Client: How does a small protein grip a site made largely of loops, where oily side chains lie among charges and backbone groups that water solvates well? My target is a thioredoxin-dependent peroxiredoxin from Actinomycetota.

Target: MPELQVGDLAPEFSLIGTGGRPYRVREFAGNPIVLAFYPDDFSPVCTTQLRAYSASIDDFTQLGAVMLGISPQSLVSHESFTERLGIRFPLLCDEDRSVARNYGVLGPLGFYRRSVFVLDRGQRISYCHVSRAGLTFRSSDELLRAVQEAIDGSVDGPPRRG

Starting minibinder: HYSGEFMRDFMPLFRQNLKAYDSGDEKDRRELERQMRELLKKYPEYSRAQVVELVRQYPHPGI

Modelled complex:
């Protein structure tokens, strides 16, 4: 059972997401990344969580962060969920659960545990939270602080000038 | 399609899955596996994979 820790290089992946295009986590190297693994489209807690993150998306973008939601539902489900809720970031389709398995976020019988990872600009995990219970989620403020710490702790900043 | 009798016997396993999910306790996971074995013994026409997929398709009102 792999357990990722702060400091580890994030496992690579490529998943189809909303808009019908592939998203590779590596394509966002140079930016902090927030990966939000959520159990199910349209569930009450996931709806509240993703609306909250969408409401704060401009704050994340101002820090240069990319937000990606990940769940095992289909592209059709993610597109419907996005349209109905007005989600302002891509939702990625992990239908075979392989990405969740590599991130260590699968619970009993393969259900996702609600989890958030923040990756620094070098794709190392700088923050992670894997929930035991599905009833609560990490607030946007907590995640914004985690993004700021990922920026402050990164050694991969712009090239130095003399 | 699943019979009404199977569904009545399945629902305790679904509730045990939610309990094991919420607690994270190994004892709850072991009880879930015990209930899975008993359900499959009673309904040999179904596979573990079919039952797991059914659990995944049911609404989880706590998530």

Consultant: It has to compensate for the water it displaces, and this 63-residue binder begins without a reliable predicted placement. All structures and effects here are computed, and none is experimentally confirmed.

Client: What do the binder substitutions L32K in helix 2 and V55F in helix 3 do?

Consultant: They are predicted to be harmful. One adds charge and the other bulk, but neither design docks clearly enough to show why.

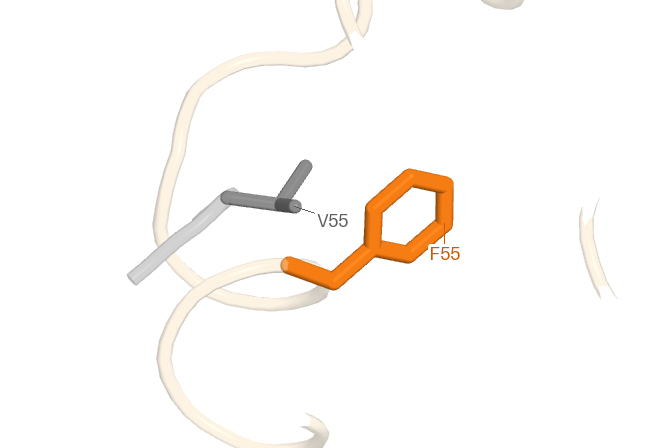
V55F, with the old binder overlaid on the new pose, the old side chain gray and the new orange; target residues, otherwise blue, are too distant to appear. Only one of the repeated predictions is pictured each time, with dashes for its possible hydrogen bonds; the text follows the consensus of the predictions, so the two can differ.

Client: And M36S, in helix 2?

Consultant: That variant is predicted to bind worse. Serine offers less hydrophobic surface, though no dependable contacts support that explanation.

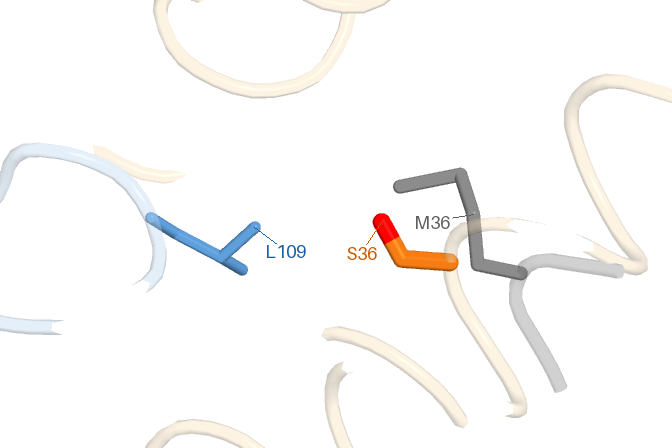
M36S, with target L109.

Client: What about N17V with A20M, in helix 1?

Consultant: The pair is predicted to destabilize the complex. Both side chains become greasier, yet the placement stays uncertain.

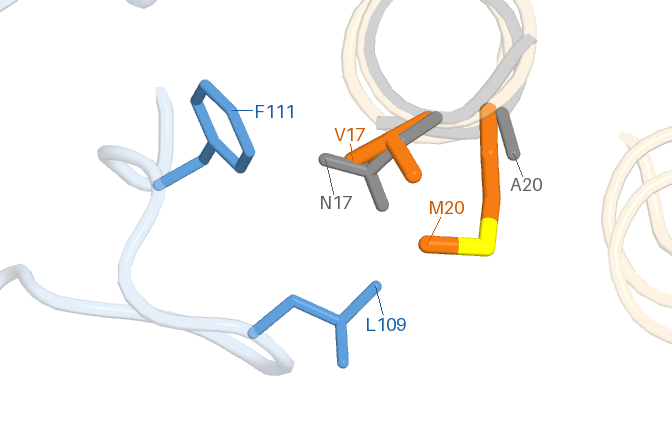
N17V and A20M, old binder overlaid on the new pose, with target L109 and F111.

Client: Suppose those substitutions are N17Y and A20L.

Consultant: Predicted binding is again worse than at the start. Without a settled pose, I cannot blame either residue.

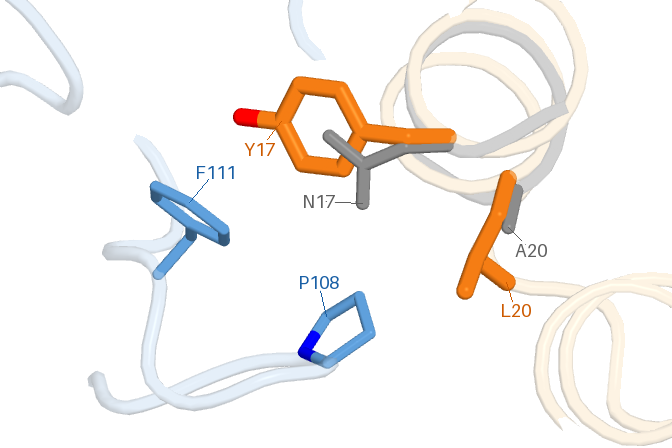
N17Y and A20L, old binder overlaid on the new pose, with target P108 and F111.

Client: How does S23E fare, at the end of helix 1?

Consultant: It is predicted to be harmful. It adds negative charge, but where that charge lands is unclear.

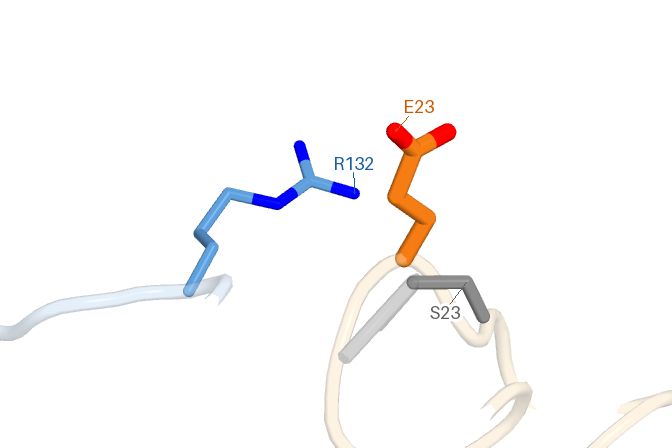
S23E, with target R132.

Client: And A20I with D22L, in the same helix?

Consultant: This step is expected to weaken binding. Extra aliphatic surface and one less acid leave the docking unresolved.

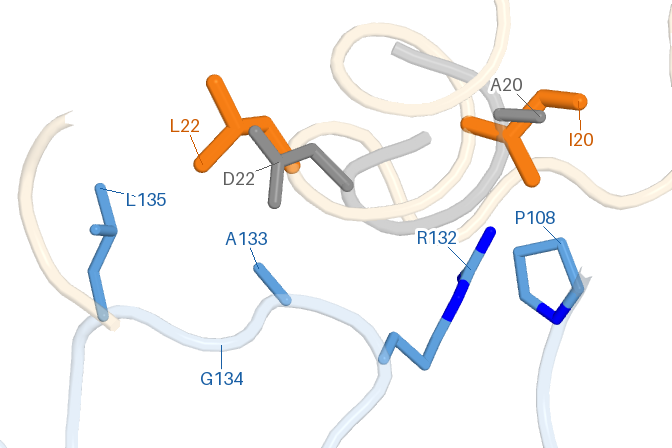
A20I and D22L, with target P108 and R132 through L135.

Client: What of Y21F in helix 1 with I63S at the tail?

Consultant: Together they are predicted to destabilize the complex. A hydroxyl leaves the ring and another appears at the tail, with no trustworthy contacts to interpret. The start remains the incumbent, our best design so far.

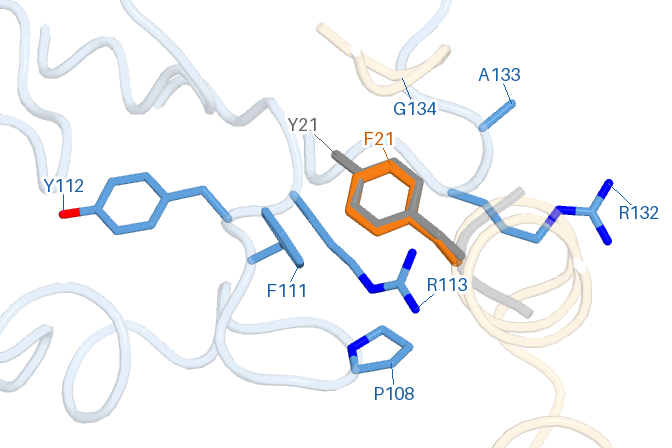
Y21F, with target residues including P108, Y112 and R113.

Client: What does N17F do alone?

Consultant: It is predicted to bind far better and becomes the incumbent. The binder now has a defined pose, with F17 against target P108, L109 and F111. The ring plausibly covers this hydrophobic patch as polar asparagine cannot. Valine and tyrosine each come with a substitution at A20, so their results do not prove that only phenylalanine fits.

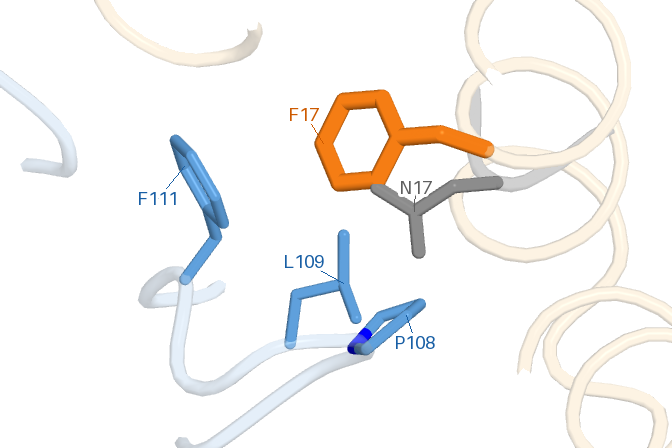
N17F, with target P108, L109 and F111.

Client: On that background, what about D22I with G62L, at the end of helix 3?

Consultant: The pair is predicted to be helpful, and both carry forward. Binder D22 only grazes target R132 and A133, whereas I22 meets target L135 and forms a backbone-to-backbone hydrogen bond with G134. Binder L62 also rests on L135, which glycine merely brushes, so covering that leucine may explain the gain. The backbone of binder I63 adds a bond to target R114, while binder Y21, V52 and R56 lose packing against target P108, F111 and D40, respectively.

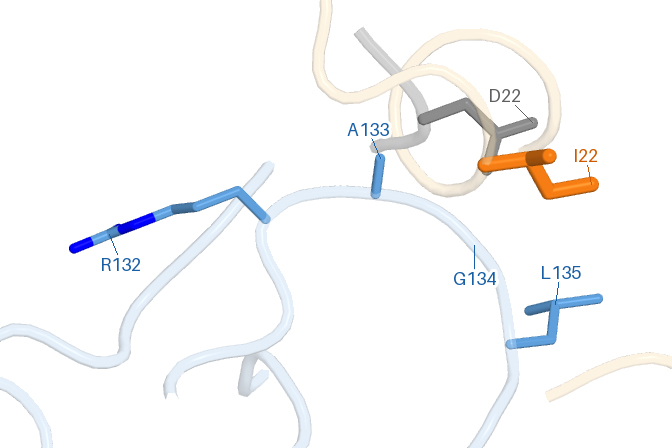
D22I, with target R132, A133, G134 and L135.

Client: How about Y21D with G24T, in the loop after helix 1?

Consultant: That is predicted to be very harmful, and the defined pose disappears. In the incumbent, Y21 lies against target F111, R113 and L135 and hydrogen-bonds with Y112 and R113, while binder G24 hardly reaches the target. Replacing the ring with a short acid is the likelier cause, though glycine's flexibility may matter too.

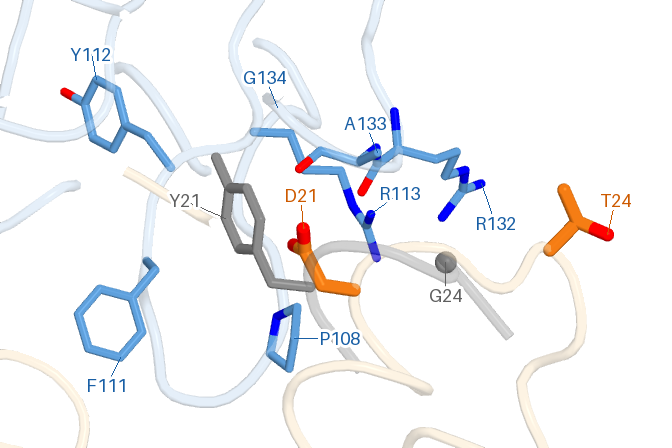
Y21D and G24T, with target residues including F111, Y112, R113 and R132.

Client: And I63N?

Consultant: It is predicted to bind worse. Binder I63 sits on target P39, its backbone bonding to S43 and R114, whereas asparagine only skims target S43 and P44. Binder V52 regains target F111, but I22 loses target G134 and L135, and V55 loses target L109. A hydrophobic side chain probably holds the tail in position.

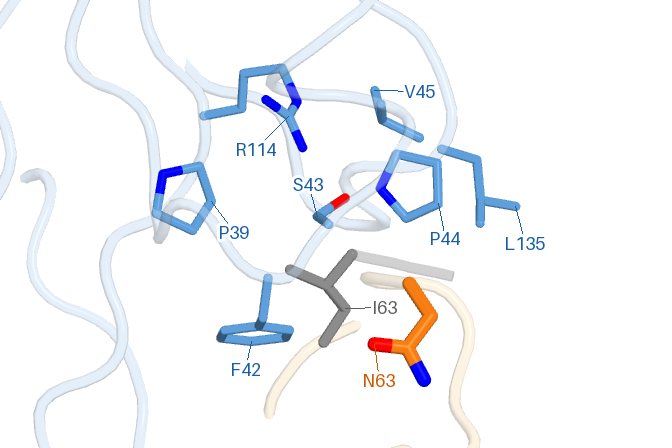
I63N, with target residues including P39, S43, P44 and R114.

Client: What happens with P59L in helix 3, plus I63V?

Consultant: They are predicted to stabilize the complex greatly, giving a new incumbent. Binder L59 reaches target F111, where proline has no lasting contact. Binder V63 keeps isoleucine's contacts and adds main-chain hydrogen bonds to the backbone of target V45 and C46. Elsewhere, binder Y21, S23 and V52 pick up target P108, R132 and F111, respectively, while I22 releases target G134 and L135. Removing proline may regularize the helix and seat the tail, but neither substitution can take sole credit.

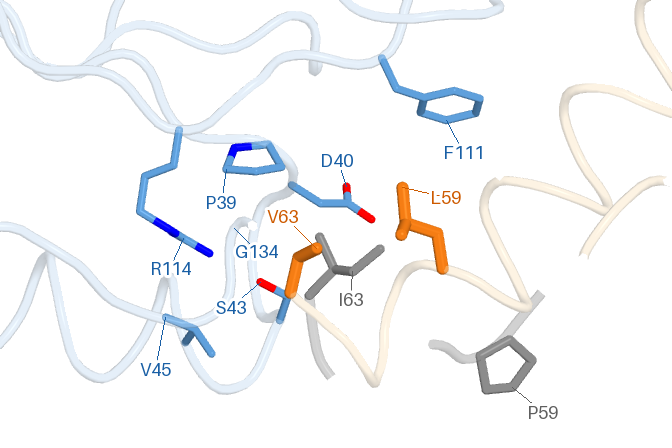
P59L and I63V, with target residues including P39, V45 and F111.

Client: What about Y21R with L59M?

Consultant: These are predicted to be harmless but no improvement, so the incumbent stays. Binder R21 preserves tyrosine's contacts with target P108, Y112 and R113 and adds a bond to the backbone of R132. Methionine still covers target F111, although binder V52 loses target L109. Both replacements seem long enough to do the same jobs.

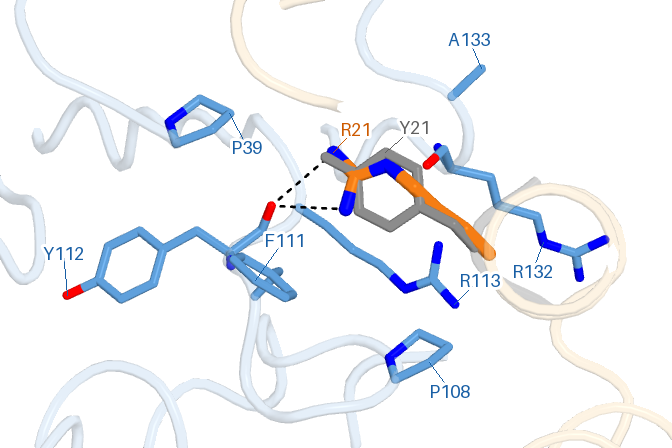
Y21R, with target residues including P108, Y112, R113 and R132.

Client: And H60K, in helix 3?

Consultant: Predicted binding is essentially unchanged, and histidine stays. It hydrogen-bonds to target D40 and leans on F42 and S43. Lysine lies against all three and bonds to the backbone of target D41, apparently an even trade.

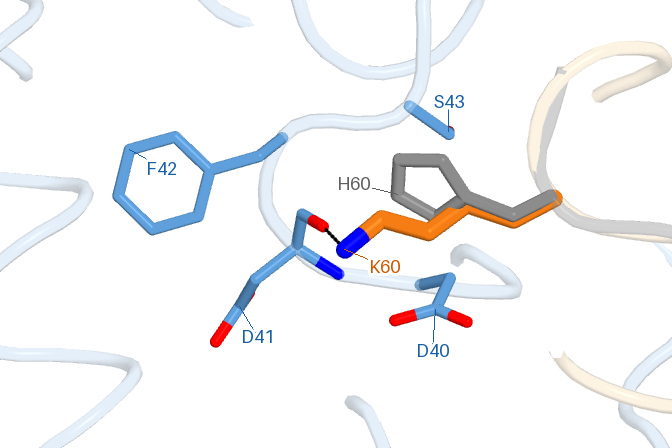
H60K, with target D40, D41, F42 and S43.

Client: What does F14Y do in helix 1?

Consultant: It is predicted to be neutral and is not kept. Neither ring touches the target consistently, so the hydroxyl presumably has little to engage.

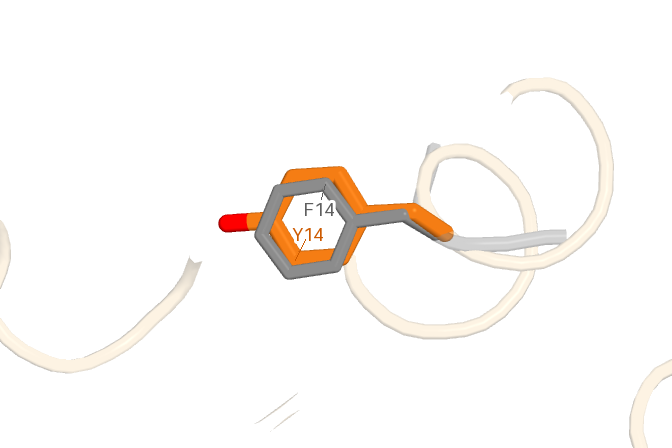
F14Y, with no target residue near enough to draw.

Client: How do Y21N and S23D fare?

Consultant: The variant is predicted to bind far worse. Binder N21 abandons target P108, Y112 and R113 for R132, and binder D23 loses serine's backbone bond to that arginine. Binder F17 and L32 come off target L109, and A20 off target P108. New contacts from binder I22 to target A133 and binder E33 to target P108 suggest a shift that leaves the hydrophobic patch poorly covered.

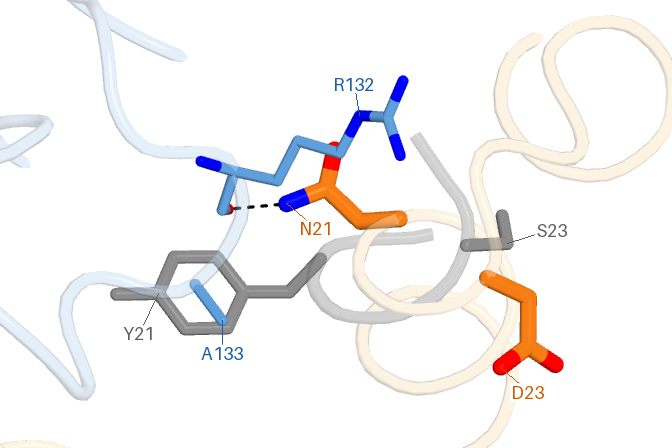
Y21N and S23D, old binder overlaid on the new pose, with target R132 and A133.

Client: And L59F with V63I?

Consultant: This step is predicted to be harmless, without displacing the incumbent. Binder F59 still meets target F111, I63 makes all of valine's contacts, and Y21 adds packing against target R113. The tail's bonds to target V45 and C46 therefore do not require valine.

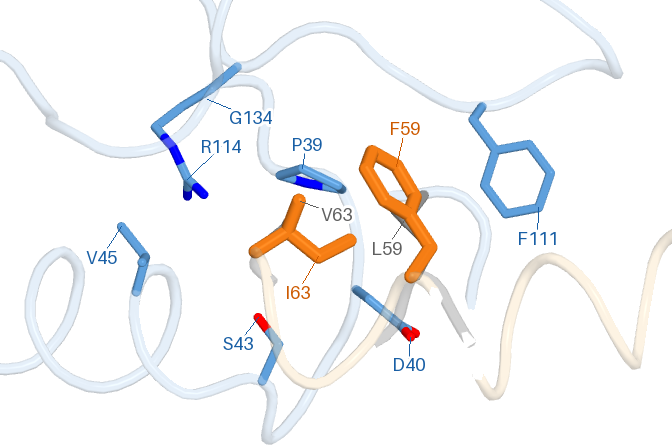
L59F and V63I, with target residues including P39, V45 and F111.

Client: Which design comes out best overall?

Consultant: The one carrying N17F, D22I, P59L, G62L and I63V. It has a confidently modelled interface and is predicted to bind far better than the start.

Its sequence: HYSGEFMRDFMPLFRQFLKAYISGDEKDRRELERQMRELLKKYPEYSRAQVVELVRQYLHPLV

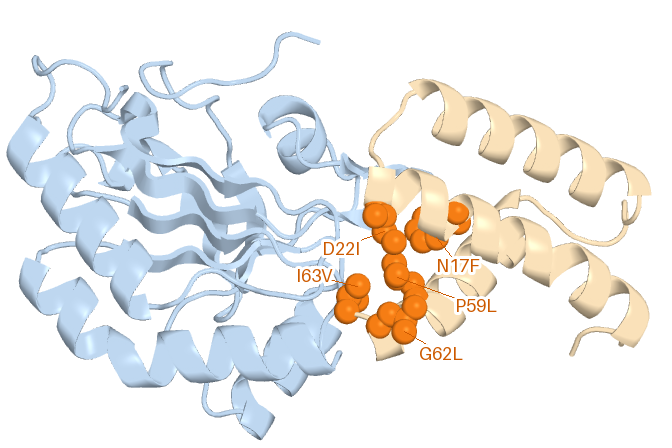
The whole final complex, target pale blue and binder pale orange, with side chains that differ from the start as orange spheres.

Client: So what does this target want from a binder?

Consultant: The predictions favor hydrophobic cover over target P108, L109 and F111. Binder F17 has the clearest support, joined by A20, L32, M36, V52 and V55, with leucine, methionine or phenylalanine at 59.

Around that patch, they favor a long hydrogen-bond donor at binder 21, tyrosine or arginine, to reach the backbone of target Y112. Target D40 takes a salt bridge from binder R56 and accepts histidine or lysine at binder 60. Valine or isoleucine at binder 63 rests on target P39 while its backbone bonds to target S43, V45, C46 and R114.

They disfavor small polar residues at binder 21, 36 and 63, and probably proline at 59, though the evidence at 21 and 59 comes entirely from paired substitutions.